Student: The target is a PIN domain-containing protein from Pseudomonadota: MKTYGLDTNVVLRLILDDDPAQRRAALIFGAGLGREHSAFLSLISLLELDWALRSQYGFQKADVATAIGKLLHTRGLAVEHHSMVVQALRLVESSNADFADALIACRSLDVGCVSIKTFDKKAAGKIPGMELLA

The starting design is a 71-residue minibinder: GKSEYDLDTKPVREYLMEVYEEIKKQGLKPTKKNLIAYALKYAEEQPVFLFLTKKEIEHVVDNFLKYLKNQ

The predicted pose of the binder on its target:
């Protein structure tokens, strides 16, 4: 079974219906996941996806979390650091944290950082391990 | 437009047949309503159903039912 990398735009077409031809192609590819082929989605693409959904398509934090949750439940789609992404989504849901901030914190703690320094008061108040620098 | 929702592919047909048979196994009629409900319930087995809109799901199920009538 062949494994393909997905860039952010392919994933956007699974989530959005703003380009019928590309959406159809993305959905046909998606229907083959776990049956005809597999795919890989990197943390880099997930962060780009988060930004695009919020800044270009007006998604709220909860809507982004829902979309990423669907990707995590997609058979045949290997999401990089799957359990870490799940943990980041739990922070979005429990504390209304930004997904990107939650993932930054999870990744930093995973590699052995004692904490994450930030200037963002909201992130520091919402995310375990984040603390203000100053 | 009928062509924009054309997901009449082998993986989708196989999945909907599995759902159809499961509905019958539970003693229910495999109506359009039941097919949609159960296809969404089991969507982890065919991930495309996690991303389809309501309108797209209805179209896919309609095509499946037409396919079955022509067997």
């Amino acid at each position: 079974m062949k494994t393909y990398g997905l860039d952010t735009n392919v994933v956007l077409r699974l989530i959005l219906d703003d380009d019928p031809a590309q959406r159809r192609a993305a959905l046909i590819f998606g229907a083959g996941l776990g049956r005809e082929h597999s795919a890989f989605l990197s943390l880099i693409s997930l962060l780009e996806l988060d930004w695009a959904l919020r800044s270009q398509y007006g998604f709220q934090k909860a809507d982004v979390a829902t979309a990423i949750g669907k990707l995590l439940h997609t058979r045949g789609l290997a999401v990089e650091h799957h359990s870490m992404v799940v943990q980041a989504l739990r922070l979005v849901e429990s504390s209304n944290a930004d997904f990107a901030d939650a993932l930054i914190a999870c990744r930093s703690l995973d590699v052995g950082c004692v904490s994450i320094k930030t200037f963002d008061k909201k992130a520091a108040g919402k995310i375990p391990g984040m603390e203000l620098l100053a | 437009g009928k062509s924009e929702y054309d997901l009449d592919t082998k993986p989708v047909r196989e999945y909907l047949m599995e759902v159809y048979e499961e509905i019958k196994k539970q003693g229910l009629k495999p109506t359009k309503k039941n097919l949609i409900a159960y296809a969404l319930k089991y969507a982890e087995e065919q991930p495309v159903f996690l991303f389809l809109t309501k309108k797209e799901i209805e179209h896919v199920v309609d095509n499946f039912l037409k396919y079955l009538k022509n067997q």

How does it sit on the target?

Tutor: Every structure and binding effect here is computed, not measured. The binder's third helix lays Pro47, Val48, Leu50 and Phe51 against the target, with Phe51 reaching target Leu14, Ile15, Lys70 and Leu71. Binder Leu7, Pro11, Gln46 and Leu52 cover the target stretch from Leu27 to Glu36. Binder Glu18, Glu45 and Glu56 form salt bridges with target Arg35, Arg75 and Arg23, respectively. This design is our first baseline, the running best against which each round is judged.

Student: What happens to binding with leucine in place of the binder's Phe51?

Tutor: It likely drops sharply. Phenylalanine lies against a largely hydrophobic patch and makes a backbone hydrogen bond with target Arg23. The leucine variant cannot be placed reliably, so there are no new contacts to explain the loss.

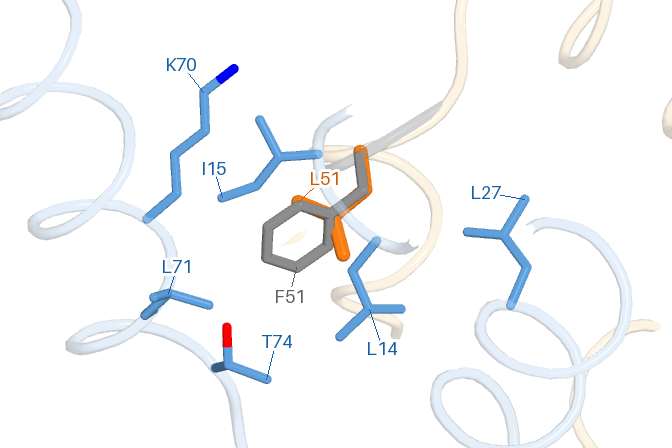
Leucine (orange) in place of Phe51 (gray), with target residues in blue, including Leu14, Ile15 and Leu71. Only one of the repeated predictions is pictured each time, with dashes for its possible hydrogen bonds; only those that persist from model to model count as bonds in the text.

Student: With asparagine in place of Gln46 and tyrosine in place of Leu50, does the design keep, gain or lose binding?

Tutor: It is likely to lose binding. Gln46 hydrogen-bonds to the backbone of target Ala31, which the shorter asparagine only grazes. Tyrosine retains leucine's contacts with target Lys70 and His73 and adds packing on Lys70. That casts suspicion on asparagine, without isolating it.

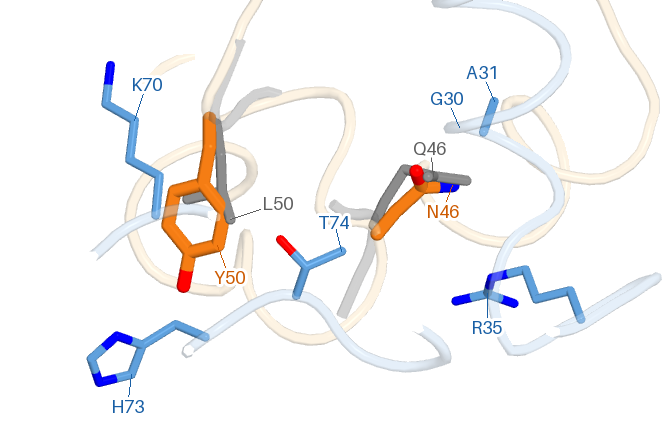
Asparagine in place of Gln46 and tyrosine in place of Leu50, near target Ala31, Lys70 and His73.

Student: What is the expected effect of threonine in place of Glu18?

Tutor: Essentially none is expected. The salt bridge to target Arg35 disappears, and threonine finds no lasting partner. Perhaps the bridge is worth little, as is common when water competes for the charges.

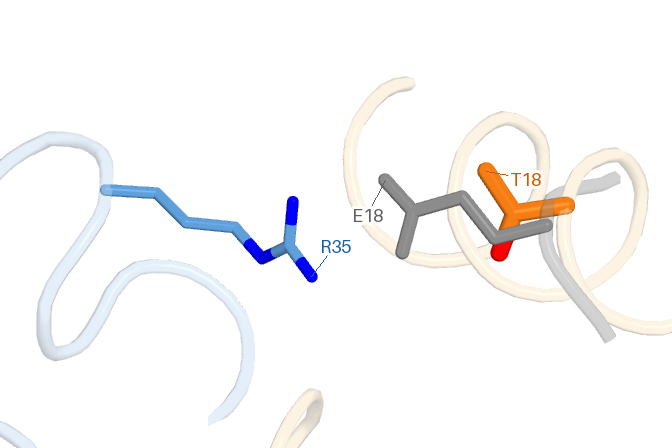
Threonine in place of Glu18, with target Arg35.

Student: How does binding respond to leucine in place of Phe51 plus alanine in place of Leu52?

Tutor: It likely goes down. Leu51 holds the backbone bond to target Arg23 but packs only against Leu14, while Ala52 hardly reaches target Leu27, where Leu52 rests. Neighboring contacts shift too. Thinner hydrophobic coverage is a plausible cause.

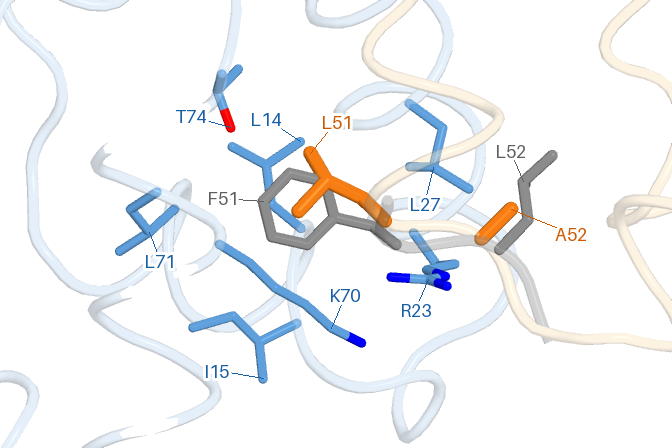
Leucine in place of Phe51 and alanine in place of Leu52, near target Leu14, Arg23 and Leu27.

Student: Is binding kept, gained or lost with tyrosine in place of Glu18?

Tutor: It is likely kept. Tyrosine gives up the bridge to target Arg35 and makes no stable contact, again suggesting that this pairing is dispensable. The starting design remains the baseline.

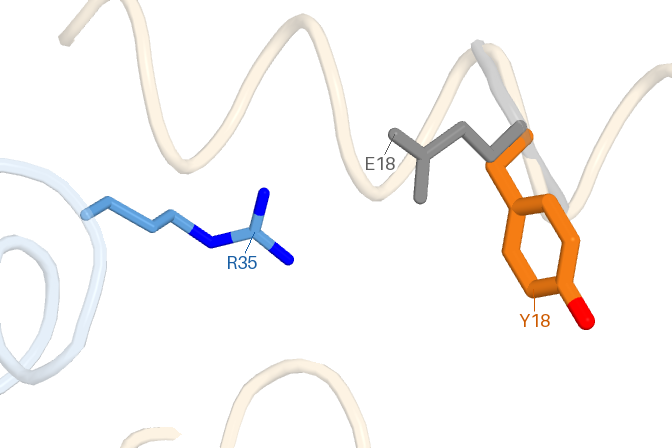
Tyrosine in place of Glu18, with target Arg35.

Student: What should I expect from serine in place of Glu44 and isoleucine in place of Pro47?

Tutor: They are expected to enhance binding, and both enter the baseline. Where Glu44 only brushes the target, Ser44 rests against His73 and forms a backbone-to-backbone hydrogen bond with Arg75. Pro47 touches target Thr74 and Arg75, whereas Ile47 reaches Gly30, Leu33 and Thr74. The larger hydrophobic side chain may fill that spot better, though the credit belongs to the pair.

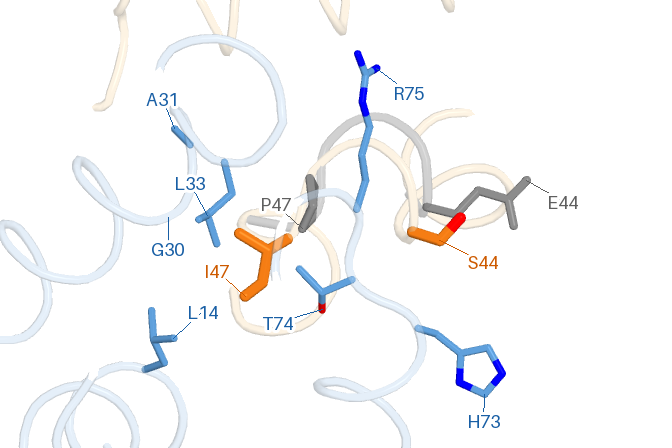
Serine in place of Glu44 and isoleucine in place of Pro47, near target Gly30, Leu33, His73 and Arg75.

Student: What happens with isoleucine in place of Pro11?

Tutor: Binding likely falls steeply. Isoleucine keeps proline's contacts with target Ala31 and Glu36 and loses Gly32. That hardly explains so large a drop; proline's rigid ring may help shape the binder's first helix.

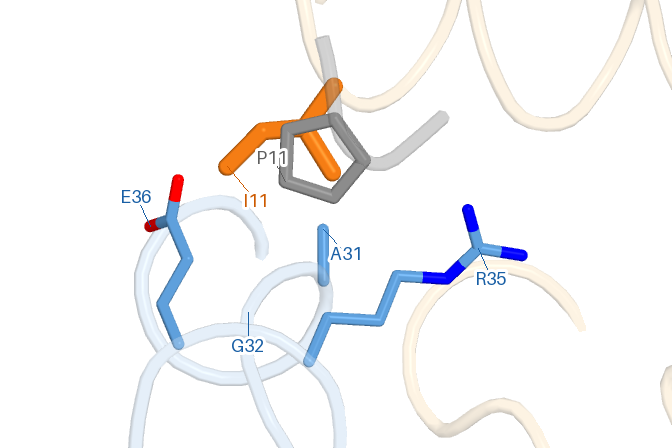
Isoleucine in place of Pro11, near target Ala31, Gly32 and Glu36.

Student: Does asparagine in place of Ile47 keep, gain or lose binding?

Tutor: It is likely to lose a great deal. Asparagine hydrogen-bonds to the backbone of target Arg75 but abandons Gly30 and Leu33, and binder Ser44 loses its own backbone bond. A polar contact seems a poor substitute for hydrophobic packing here.

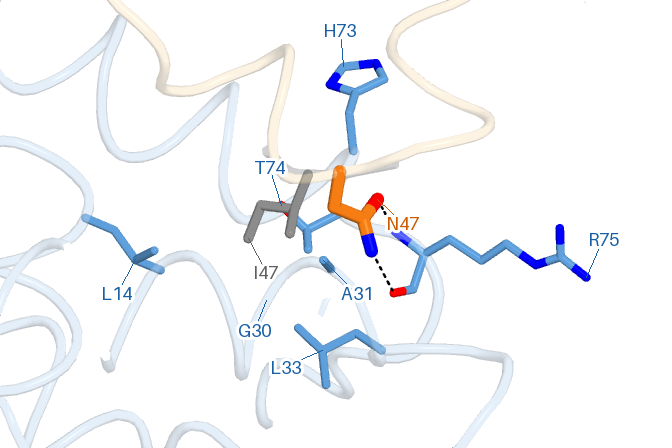
Asparagine in place of Ile47, near target Gly30, Leu33, Thr74 and Arg75.

Student: What effect is expected from isoleucine in place of Phe51?

Tutor: Little or none is predicted, so phenylalanine stays. Of the ring's target partners, isoleucine retains only Leu14. An aromatic ring therefore seems unnecessary, and the contacts do not explain why leucine fares so much worse on the earlier baseline.

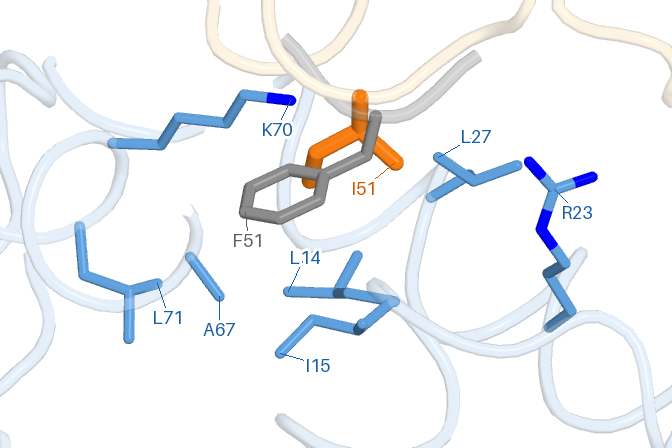
Isoleucine in place of Phe51, near target Leu14, Ile15, Lys70 and Leu71.

Student: Where does binding go with glutamate in place of Ser44 and asparagine in place of Gln46?

Tutor: It likely goes down. Glutamate preserves serine's contacts with target His73 and Arg75, so those do not require serine. Asparagine keeps the hydrogen bond to target Ala31 but loses glutamine's packing there. Both rounds with Asn46 suggest that length matters, although neither tests it alone.

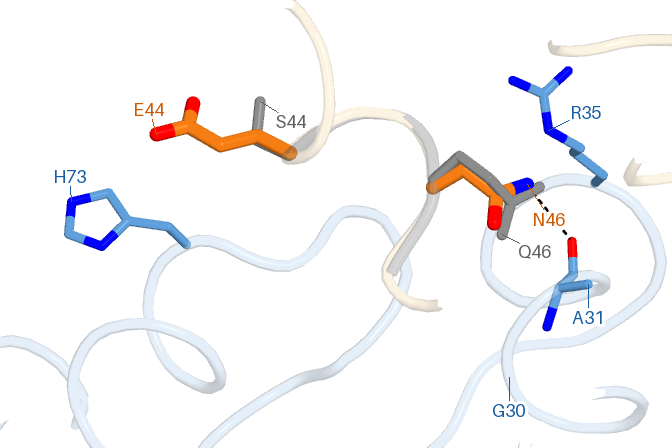
Glutamate in place of Ser44 and asparagine in place of Gln46, near target Ala31 and His73.

Student: Would histidine in place of Ile47 preserve, strengthen or weaken binding?

Tutor: It is likely to weaken it greatly. Histidine still meets target Leu33 and Thr74 and hydrogen-bonds to the backbones of Gly30 and Arg75, but binder Ser44 loses its bond to Arg75. Like asparagine, it may disturb the neighboring backbone pairing while putting polar atoms where a nonpolar group fits better.

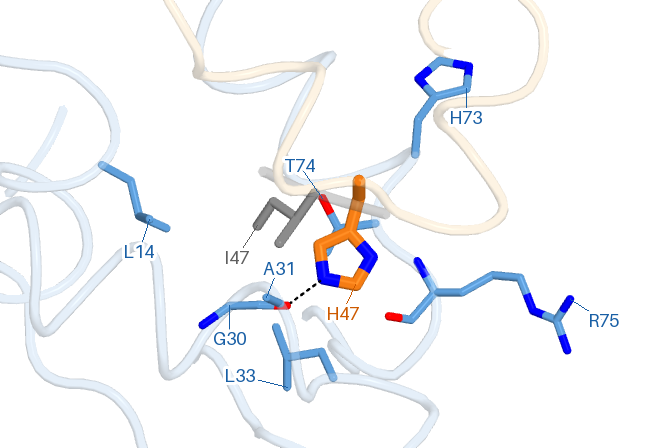
Histidine in place of Ile47, near target Gly30, Leu33, Thr74 and Arg75.

Student: What is the expected effect of arginine in place of Val12 with glutamine in place of Glu18?

Tutor: They are expected to diminish binding severely. In the baseline, Val12 skims target Ala31 and Glu18 pairs with Arg35; the variant has no trustworthy bound arrangement. Since position 18 tolerates other replacements, the bulky, charged arginine is the likelier cause.

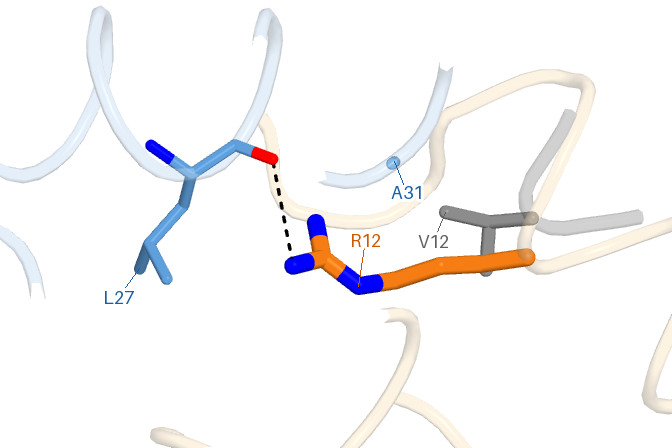
Arginine in place of Val12, with target Leu27 and Ala31.

Student: What does serine in place of Asp6 do to binding?

Tutor: It likely stays put, and the baseline keeps aspartate. Either residue in this binder loop makes only glancing contact with target Arg24, so there seems little to lose.

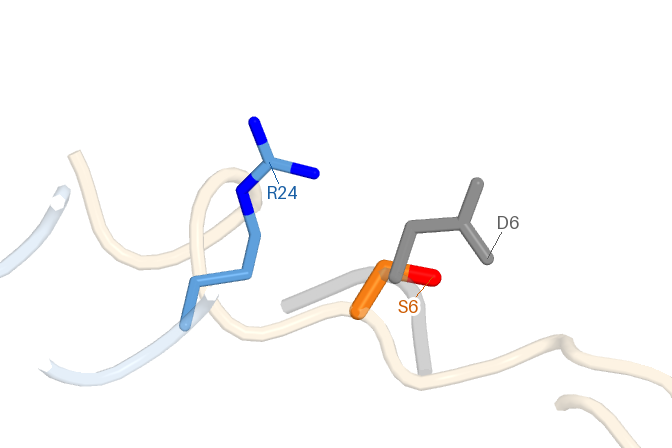
Serine in place of Asp6, with target Arg24.

Student: Does tyrosine in place of Leu50, on its own, keep, gain or lose binding?

Tutor: It is likely to gain binding, and Tyr50 joins the baseline. Both residues lie against target Lys70 and make a backbone hydrogen bond to it, so the contacts leave the gain unexplained. The broad ring may cover lysine's hydrocarbon stem better. This also points further toward Asn46 as the trouble in the second round.

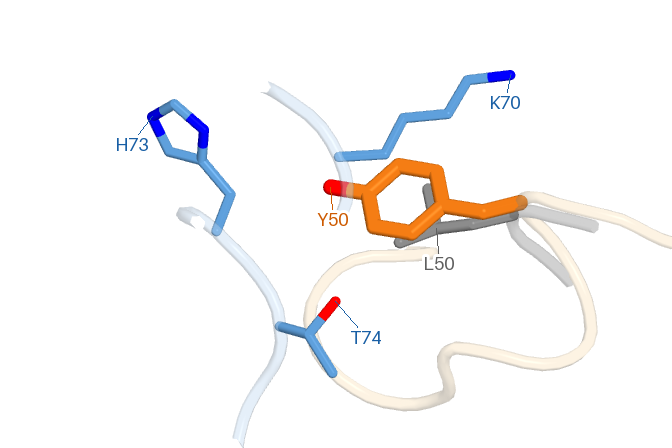
Tyrosine in place of Leu50, near target Lys70, His73 and Thr74.

Student: What should I expect from arginine in place of Val48?

Tutor: It is expected to diminish binding drastically. Valine nestles against target Leu27 and Ala31, while the arginine variant finds no convincing way to dock. A long, charged side chain probably cannot fit that nonpolar spot.

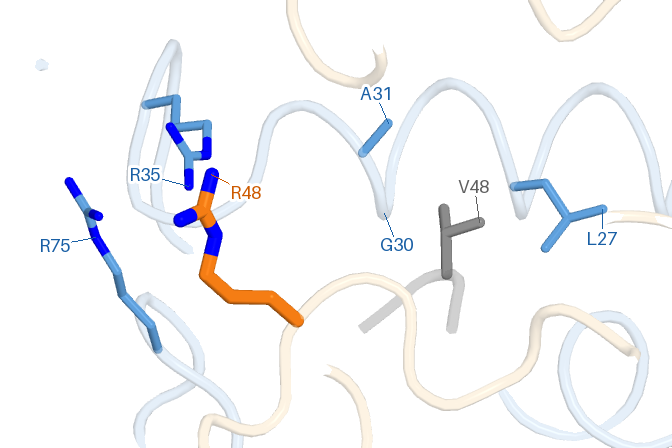
Arginine in place of Val48, overlaid on the baseline's pose, near target Leu27, Ala31 and Arg35.

Student: What happens with leucine in place of Glu4 and glutamine in place of Val48?

Tutor: Binding likely declines. Leu4 loses glutamate's faint touch on target Arg24. Gln48 keeps valine's packing partners and adds a hydrogen bond to the backbone of target Leu27. Burying a polar amide may cost more than that bond returns, but the two replacements are not separated.

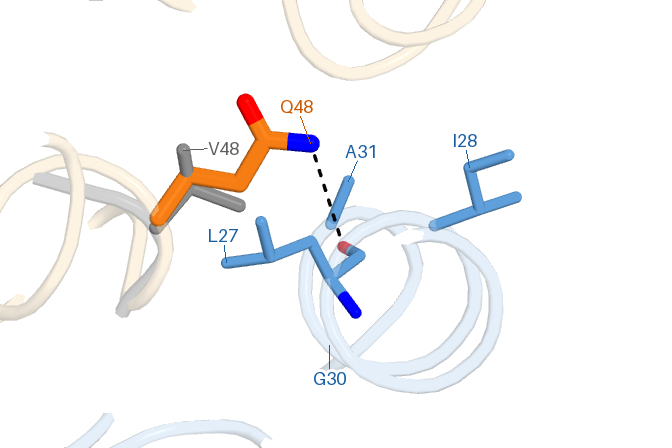
Glutamine in place of Val48, near target Leu27, Ile28 and Ala31.

Student: Is binding kept, gained or lost with arginine in place of Tyr15 and glutamate in place of Ser44?

Tutor: Much of it is likely lost. Tyr15 only grazes target Arg35, whereas Arg15 hydrogen-bonds to the target's Ala31 backbone and presses its positive charge close to Arg35. Glu44 loses serine's hold on target His73 and Arg75, and binder Glu45 loses its salt bridge. Charge repulsion may shift the binder, though either replacement could contribute.

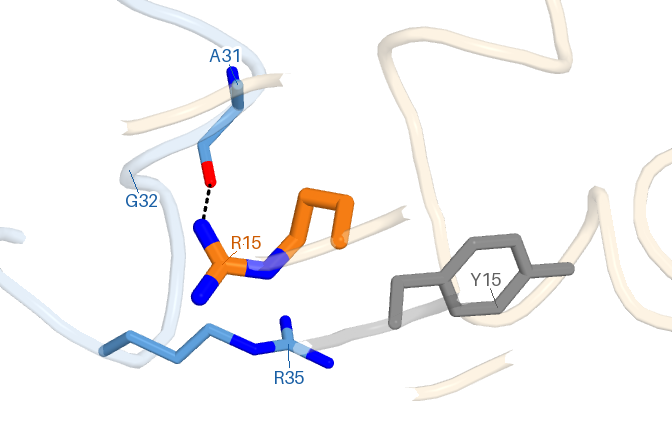
Arginine in place of Tyr15, near target Ala31, Gly32 and Arg35.

Student: What is the expected effect of arginine in place of Gln46 and phenylalanine in place of Tyr50?

Tutor: They are expected to diminish binding greatly. The baseline residues engage target Ala31 and Lys70, but the variant's placement is too uncertain to read contacts from. Phenylalanine removes only a hydroxyl, so I suspect the added positive charge near target Arg35, without proof.

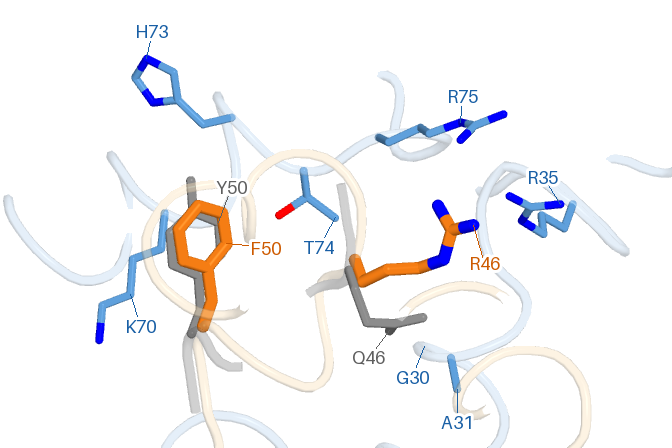
Arginine in place of Gln46 and phenylalanine in place of Tyr50, with target Ala31, Arg35 and Lys70.

Student: Which design comes out best overall?

Tutor: The one with serine in place of Glu44, isoleucine in place of Pro47 and tyrosine in place of Leu50. It is predicted to bind far better than the start, with a confidently modelled interface.

Its sequence is: GKSEYDLDTKPVREYLMEVYEEIKKQGLKPTKKNLIAYALKYASEQIVFYFLTKKEIEHVVDNFLKYLKNQ

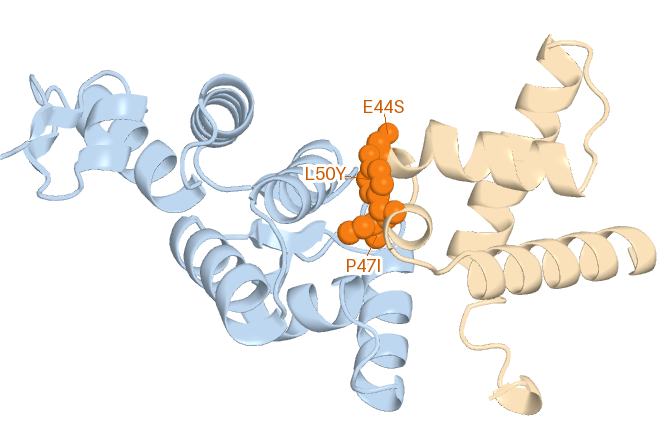
The final complex, with the target pale blue, the binder pale orange and the side chains that differ from the start as orange spheres.

Student: So what does this target want from a binder?

Tutor: The predictions favor a hydrophobic face on the binder's third helix: isoleucine at 47 against target Gly30 and Leu33, compact valine at 48 against Leu27 and Ala31, tyrosine at 50 along Lys70, and phenylalanine or isoleucine at 51 by Leu14. Around that face, they favor keeping binder Pro11, Gln46 and Leu52, plus Ser44 with its backbone paired to target Arg75, although the last three are judged only through paired replacements. Binder positions 6 and 18 look tolerant.

They disfavor leucine at 51, polar side chains at 47 and 48 even when these add hydrogen bonds, and designs that bring arginine to 12, 15, 46 or 48, facing the target surface around Ala31 and the positively charged Arg35.